# A helical minibinder on the surface of RsfS

The starting design is an 80-residue helical minibinder that rests its third and fourth helices against ribosomal silencing factor RsfS from Bacteroidota. All structures here are predicted, and each verdict on binding comes from scoring those models, with nothing measured.

Target sequence: MQNKNFIKDVNNDIISKENILKTLYLLKAQEIVSMNMGQLPNSICDFFIIAHGTSSLQVRSIAENLIYELRNHFCYRPHHVEGLQNAEWILIDYGDIVIHLFLESSRRFYDLESLWADTTIEKFDELL

Starting design: SEEERVEEMAKELVKRFKDVPEDDLEKKIEIAKELVEKYGIDDPEVLKGNLIKVAKEYAEENGISFSKIIWLKVLKSLLN

In silico complex, binder last:
């Protein structure tokens, strides 16, 4: 049984990009990438994580299960969630890391990766 | 400076967006393009670092709702 003091220390200060990427992979999110937004002056966060699903139902399921798994396994709680209802673009804001879950067609249309192509972008497949 | 002009542009955008229906993205983009010209933003790339951060802070300070998705859509269309 885990000690409550140990859990308290992990929760307060550290959101691990790697834990999020691995959880997205296990949830079958596709084409998972991270973008190092902290390279920009006055950036709103340190990382964007971007992935997609093939249907709005899958996108919503990935988002809901991600929030659940990150809370239960790592005690991460989002500051803000947008777009869950129609699930074409769901934004989950953990502060230093902002996660974008798209329907594939919406991902291709908005193409956030190209807007910040001058940042370091890592594909999860390269991390495995 | 151009950074100071971006800050003032962001605050004016927040105020102008209050009067636009939430689902009228085209009107929000039209206003944003107007303000790029008004504030003399010669290189829209400067918007990538400051626009959303300043807009969010200003909206929070003034009790105005703020959608990161909407502002990212607006930024995308300014950088085209």

Binder helix 4 lies across the target's strand residues E82, W89 and L91 and continues toward Y110, L115 and W116. Just before this helix, the binder's S67 hydrogen-bonds to E82, as do the backbones of its K68 and I69. Helix 3 meets the target loop carrying N42 and I44, while its K48 reaches the target's L115, W116 and D118. Each variant is made from the running best and judged against it.

## Helix 3 and the target's loop

The first variant swaps K to D at position 53 and I to L at position 69, and computed binding goes down sharply. In helix 3, the short, acidic D53 still touches the target's I44 but no longer reaches N42. In helix 4, L69 keeps the target's E82 and W89 but loses L91. Other binder contacts lapse too, including the salt bridge from K48 to the target's D118. Either swap could be responsible.

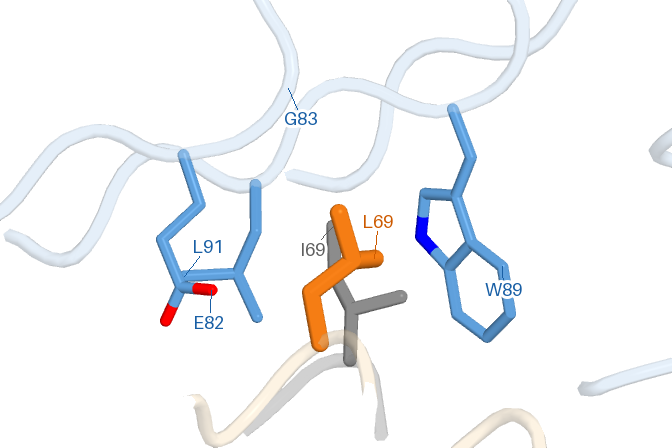
The binder's I69L swap beside target E82, G83, W89 and L91, with the old side chain gray, the new one orange and target residues blue. Dashes in these pictures mark polar contacts in a single prediction; the text follows the consensus of the predictions, so the two can differ.

Swapping D to E at position 19 and G to N at position 49 gives a better predicted binder. Position 19, in helix 1, has no lasting contact with the target in either form. In helix 3, G49 only grazes the target's P41 and N42, whereas N49 settles against P41. The added side chain may help, though it is not tested alone, and the gain comes despite loss of the binder's K48 salt bridge. Both swaps enter the running best.

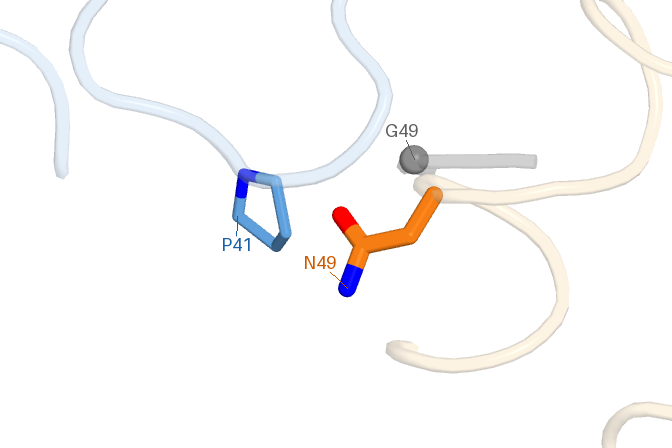
The binder's G49N swap beside target P41.

## Around E82 and W116

With I to V at position 69 and L to I at position 75, computed binding is essentially unchanged. The smaller V69 retains the backbone hydrogen bond to the target's E82 and its contacts with W89 and L91. Farther along helix 4, I75 loses the target's W116, but the binder's N49 leaves P41 to hydrogen-bond with that tryptophan, and the K48 salt bridge returns. Losses and gains may cancel. The running best stays as it is.

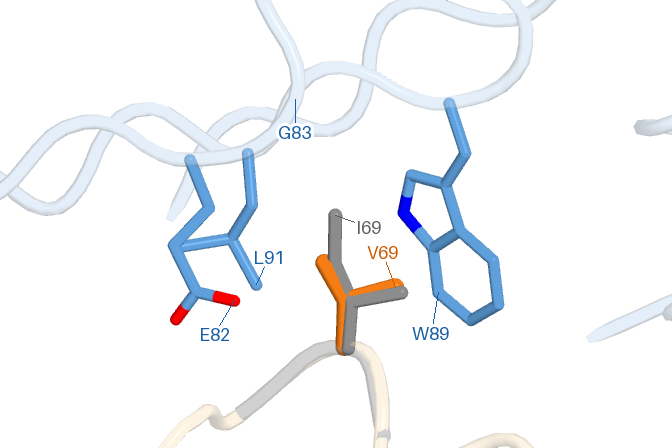
The binder's I69V swap with target E82, G83, W89 and L91.

A variant with F to Y at position 66 and I to V at position 69 comes out behind in the prediction. F66, in the binder loop before helix 4, brushes the target's H80 and E82, while Y66 makes no persistent contact. V69 keeps isoleucine's partners. Since valine was tolerated in the previous variant, the tyrosine is the likelier cause, although so faint a lost contact explains little.

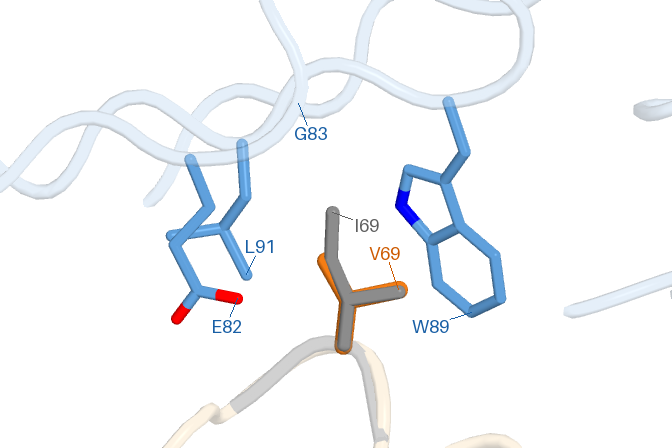
Target E82, G83, W89 and L91 around the binder's I69V swap.

Changing S to N at position 67 and I to Y at position 69 makes a far poorer predicted binder. The original residues both hydrogen-bond to the target's E82, but the variant cannot be placed reliably, so its contacts are unknown. Longer and bulkier side chains may crowd this close approach to the strand.

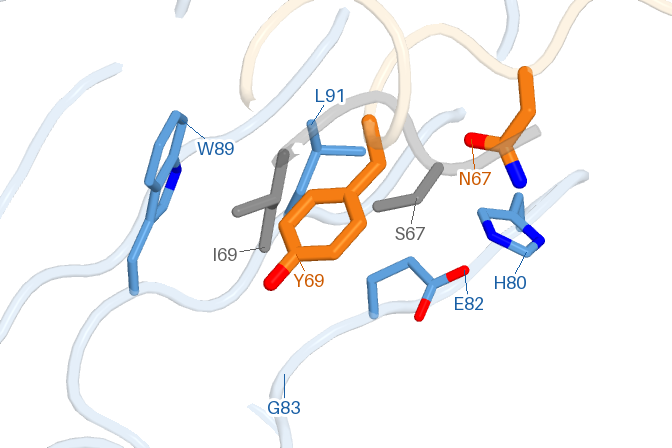
The binder's I69Y and S67N swaps with target H80, E82, G83, W89 and L91.

The pairing of K to I at position 48 with I to V at position 69 is greatly inferior by the score. I48 still touches the target's W116, but lacks the amino group with which lysine hydrogen-bonds to the backbone of L115. The binder also loses the backbone bond from position 69 to E82 and the contact from L75 to W116. Given the earlier tolerance of valine, losing the lysine probably matters more.

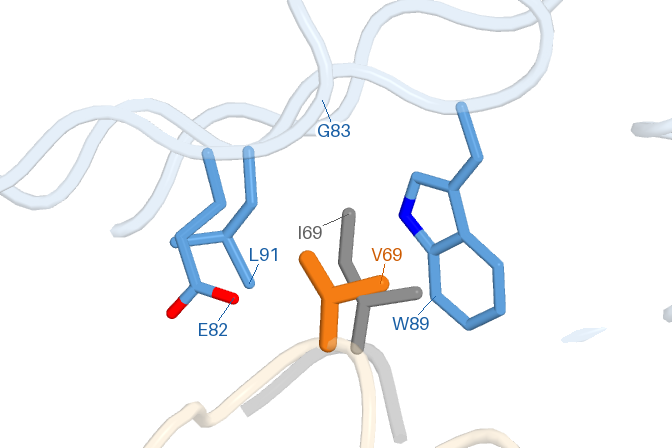
The binder's I69V swap near target E82, G83, W89 and L91.

When K goes to G at position 48 and K to R at position 73, computed binding goes down steeply. Glycine removes the side chain that meets the target's L115 and W116, and can also destabilize a helix. Arginine replaces a helix 4 lysine lying against the target's W89 and Y110. No trustworthy pose emerges to separate their effects.

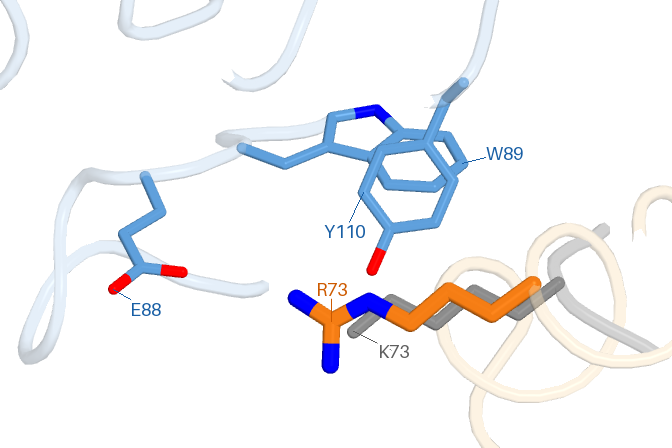
The binder's K73R swap with target E88, W89 and Y110.

## The loop rim and the strand face

Swapping E to T at position 3 and N to L at position 49 yields a poorer predicted binder. In helix 1, T3 gives up a glancing contact with the target's N42. L49 keeps the target's P41 and adds L40, so the extra nonpolar contact brings no net benefit. The contacts do not account for the decline.

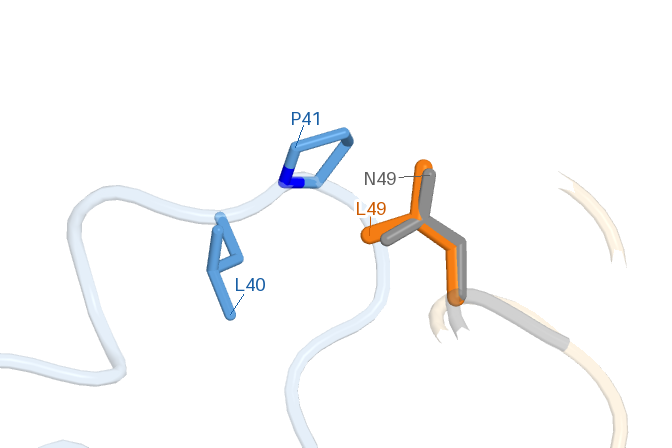
The binder's N49L swap beside target L40 and P41.

The variant with L to Y at position 72 and K to R at position 73 comes out far behind in the prediction. L72, in the middle of helix 4, touches the target's W89 and W116, and Y72 extends to F48, L91 and H100 as well. R73 keeps lysine's partners and adds a hydrogen bond to the target's Y110. Burying the tyrosine hydroxyl without a partner could be costly, but arginine is also suspect, having appeared in an earlier large drop.

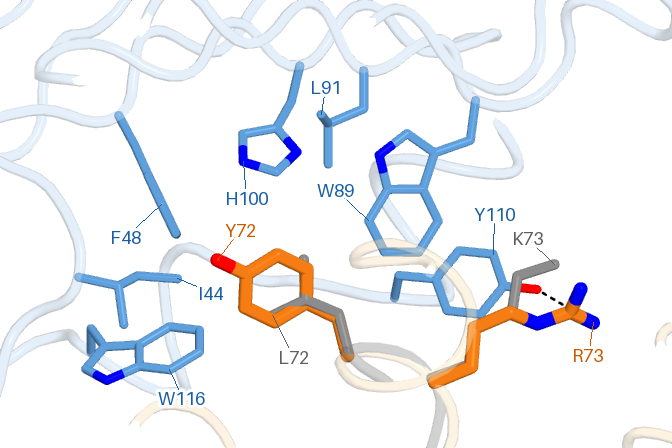
The binder's L72Y and K73R swaps among target I44, F48, W89, L91, H100, Y110 and W116.

With S to Q at position 67 and I to V at position 69, the design is much inferior by the score. Q67 only skims the target's E82, losing serine's hydrogen bond, while V69 preserves its contacts. This points to position 67, where a short hydroxyl side chain seems to suit the carboxylate better than a longer amide.

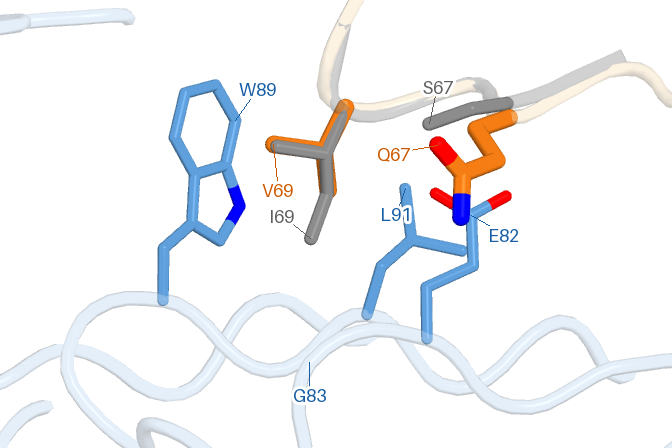
The binder's I69V and S67Q swaps with target E82, G83, W89 and L91.

Swapping N to A at position 49 and K to A at position 53 leaves the design level in the prediction. A49 makes only faint contact with the target's P41 and N42. A53 still touches N42 but gives up the hydrogen bond to it and the contact with I44. Neither longer side chain appears essential, and alanine's preference for helices may offset the losses. The running best is retained.

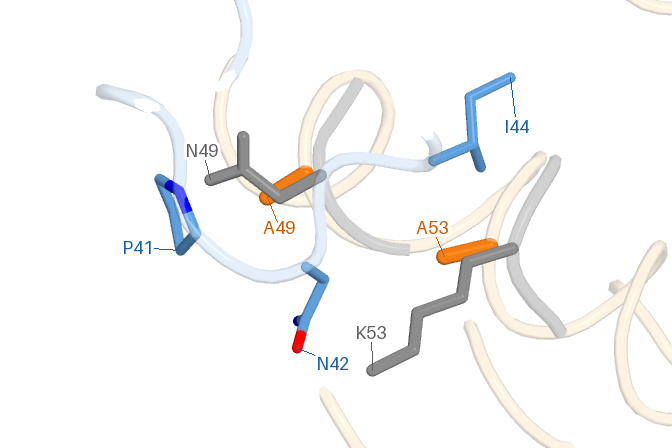
The binder's K53A and N49A swaps beside target P41, N42 and I44.

## Helix 4 and the aromatic patch

Computed binding goes up with L to F at position 72 and K to H at position 76. F72 reaches beyond the target's W89 and W116 to F48, L91 and H100, as tyrosine did, but without a hydroxyl to bury. Where K76 hydrogen-bonded to the backbone of the target's Y110, H76 bonds to that of F109 and lies against both residues. Rings plausibly suit this aromatic surface, though neither swap can take sole credit. Both are carried forward.

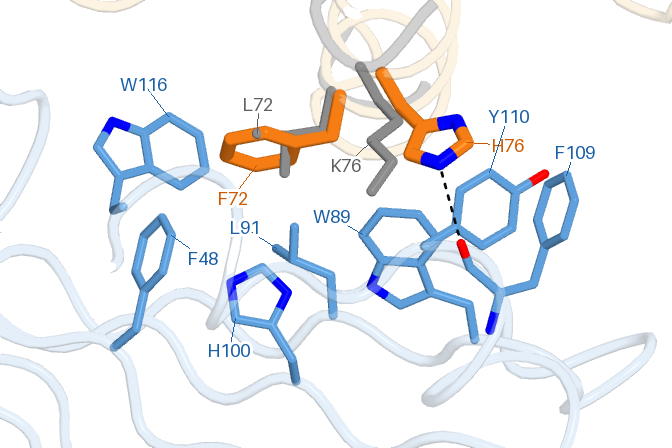
The binder's L72F and K76H swaps among target F48, W89, L91, H100, F109, Y110 and W116.

A much poorer predicted binder results from K to L at position 73 and L to V at position 79. Before the swaps, K73 lies along the target's W89 and Y110, and L79, near the end of helix 4, meets L115. The variant's placement is too uncertain to read. Shorter side chains might miss these partners, but reach alone cannot explain position 73, where the longer arginine also accompanies large drops.

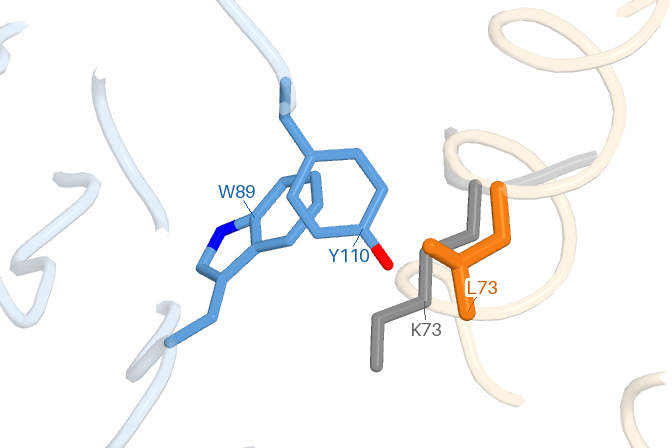
The binder's K73L swap with target W89 and Y110, with the variant laid onto the earlier design's pose.

## The start of helix 4

The variant carrying K to E at position 15 and K to L at position 68 is superior by the score. Position 15, in helix 1, stays clear of the target. L68 gives up lysine's salt bridge to the target's D93 but keeps the contacts with I44 and L91 and the backbone bond to E82. The binder's K48 also regains its salt bridge to D118. Leucine may suit these nonpolar neighbors by avoiding partial burial of a charge, although the distant swap could contribute. Both join the running best.

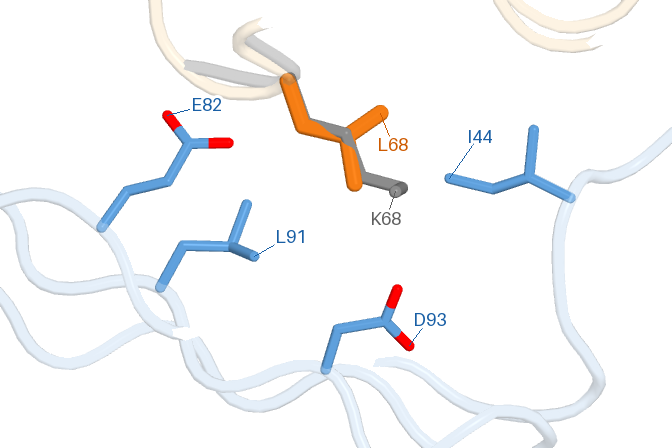
The binder's K68L swap with target I44, E82, L91 and D93.

Swapping L to E at position 68 and I to R at position 69 sends computed binding down a long way. E68 loses the target's I44 and brings a negative charge close to E82 and D93, a likely source of repulsion. R69 forms a salt bridge with E82, but the pose shifts, and the binder's K48 loses its contacts with W116 and D118.

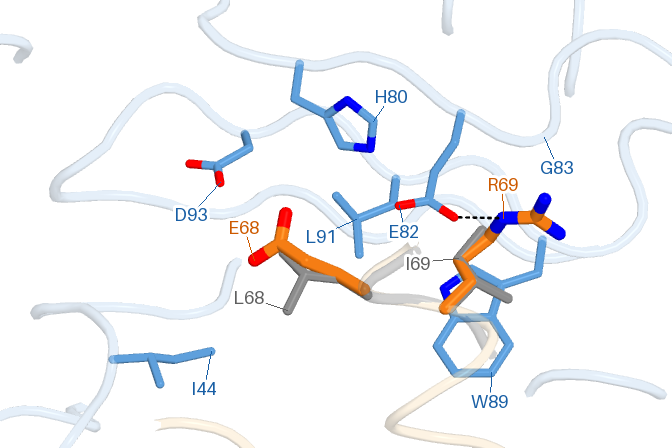
The binder's L68E and I69R swaps with target I44, H80, E82, G83, W89, L91 and D93.

## Across the two contacting helices

With K to Y at position 53 and H to M at position 76, the design comes out well behind in the prediction. Y53 keeps the target's N42 and I44. M76 touches W89, Y110 and L112 but leaves F109, and its side chain cannot donate histidine's hydrogen bond. Contacts rearrange elsewhere: the binder's N50 loses its bond to N42, while its K56 gains a salt bridge to D93. The missing backbone bond is a plausible cause, as is added bulk at position 53.

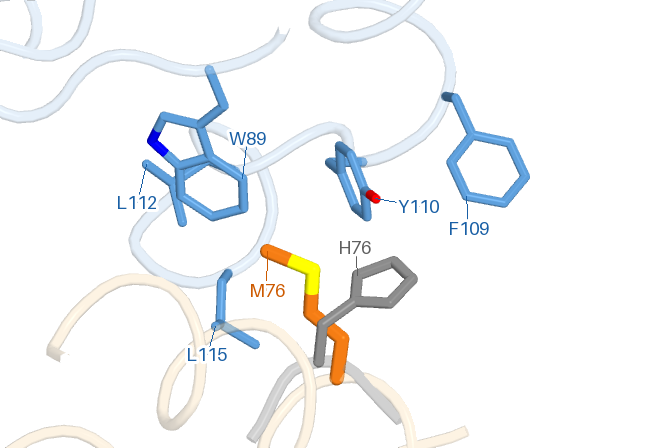
The binder's H76M swap with target W89, F109, Y110, L112 and L115.

Swapping K to D at position 56 and F to V at position 72 gives a comparable predicted binder. In helix 3, D56 loses a marginal contact with the target's I44. V72 touches only W89 and W116, and the binder's I69 loses its backbone bond to E82. The contacts do not explain why so little changes, and the result cautions against crediting phenylalanine for the earlier gain. Neither swap is kept.

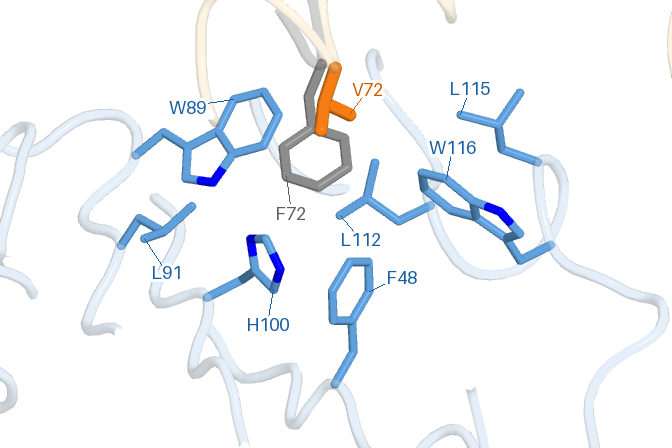
The binder's F72V swap among target F48, W89, L91, H100, L112, L115 and W116.

## The whole interface

The best design overall carries K15E, D19E, G49N, K68L, L72F and K76H. It is a far better predicted binder than the starting design, and its interface is modelled with confidence.

Final design: SEEERVEEMAKELVERFKEVPEDDLEKKIEIAKELVEKYGIDDPEVLKNNLIKVAKEYAEENGISFSLIIWFKVLHSLLN

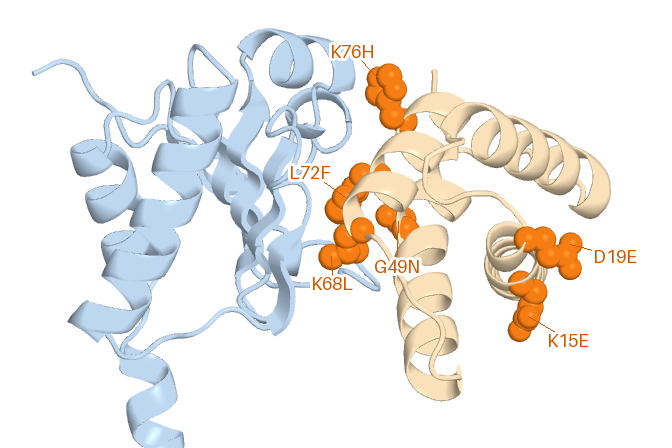
The whole final complex, with the target pale blue, the binder pale orange and side chains that differ from the start as orange spheres.

The predictions favor a helix that covers the target's nonpolar and aromatic surface, held by hydrogen bonds at its edges. On the binder, that means leucine at position 68 against the target's I44 and L91, isoleucine or possibly valine at 69, and a nonpolar residue at 72 between W89 and W116. Phenylalanine makes the widest contact of the tolerated residues there, though valine also serves.

Around this center, the models favor the binder's S67 bonding to the target's E82, K48 bonding to the backbone of L115, and H76 bonding to the backbone of F109. The binder's K73 and L79 are best left in place, while positions 49 and 53 accept alanine. Since the swaps come in pairs, these assignments remain inferences.

The predictions argue against an acidic residue near the target's E82 and D93, longer amides at binder position 67, tyrosine at 69 or 72, and loss of the hydrogen-bond donors at 48 and 76. Added contacts alone are a poor guide on this target, where the models seem to favor nonpolar side chains in the center and well-placed donors at the edges.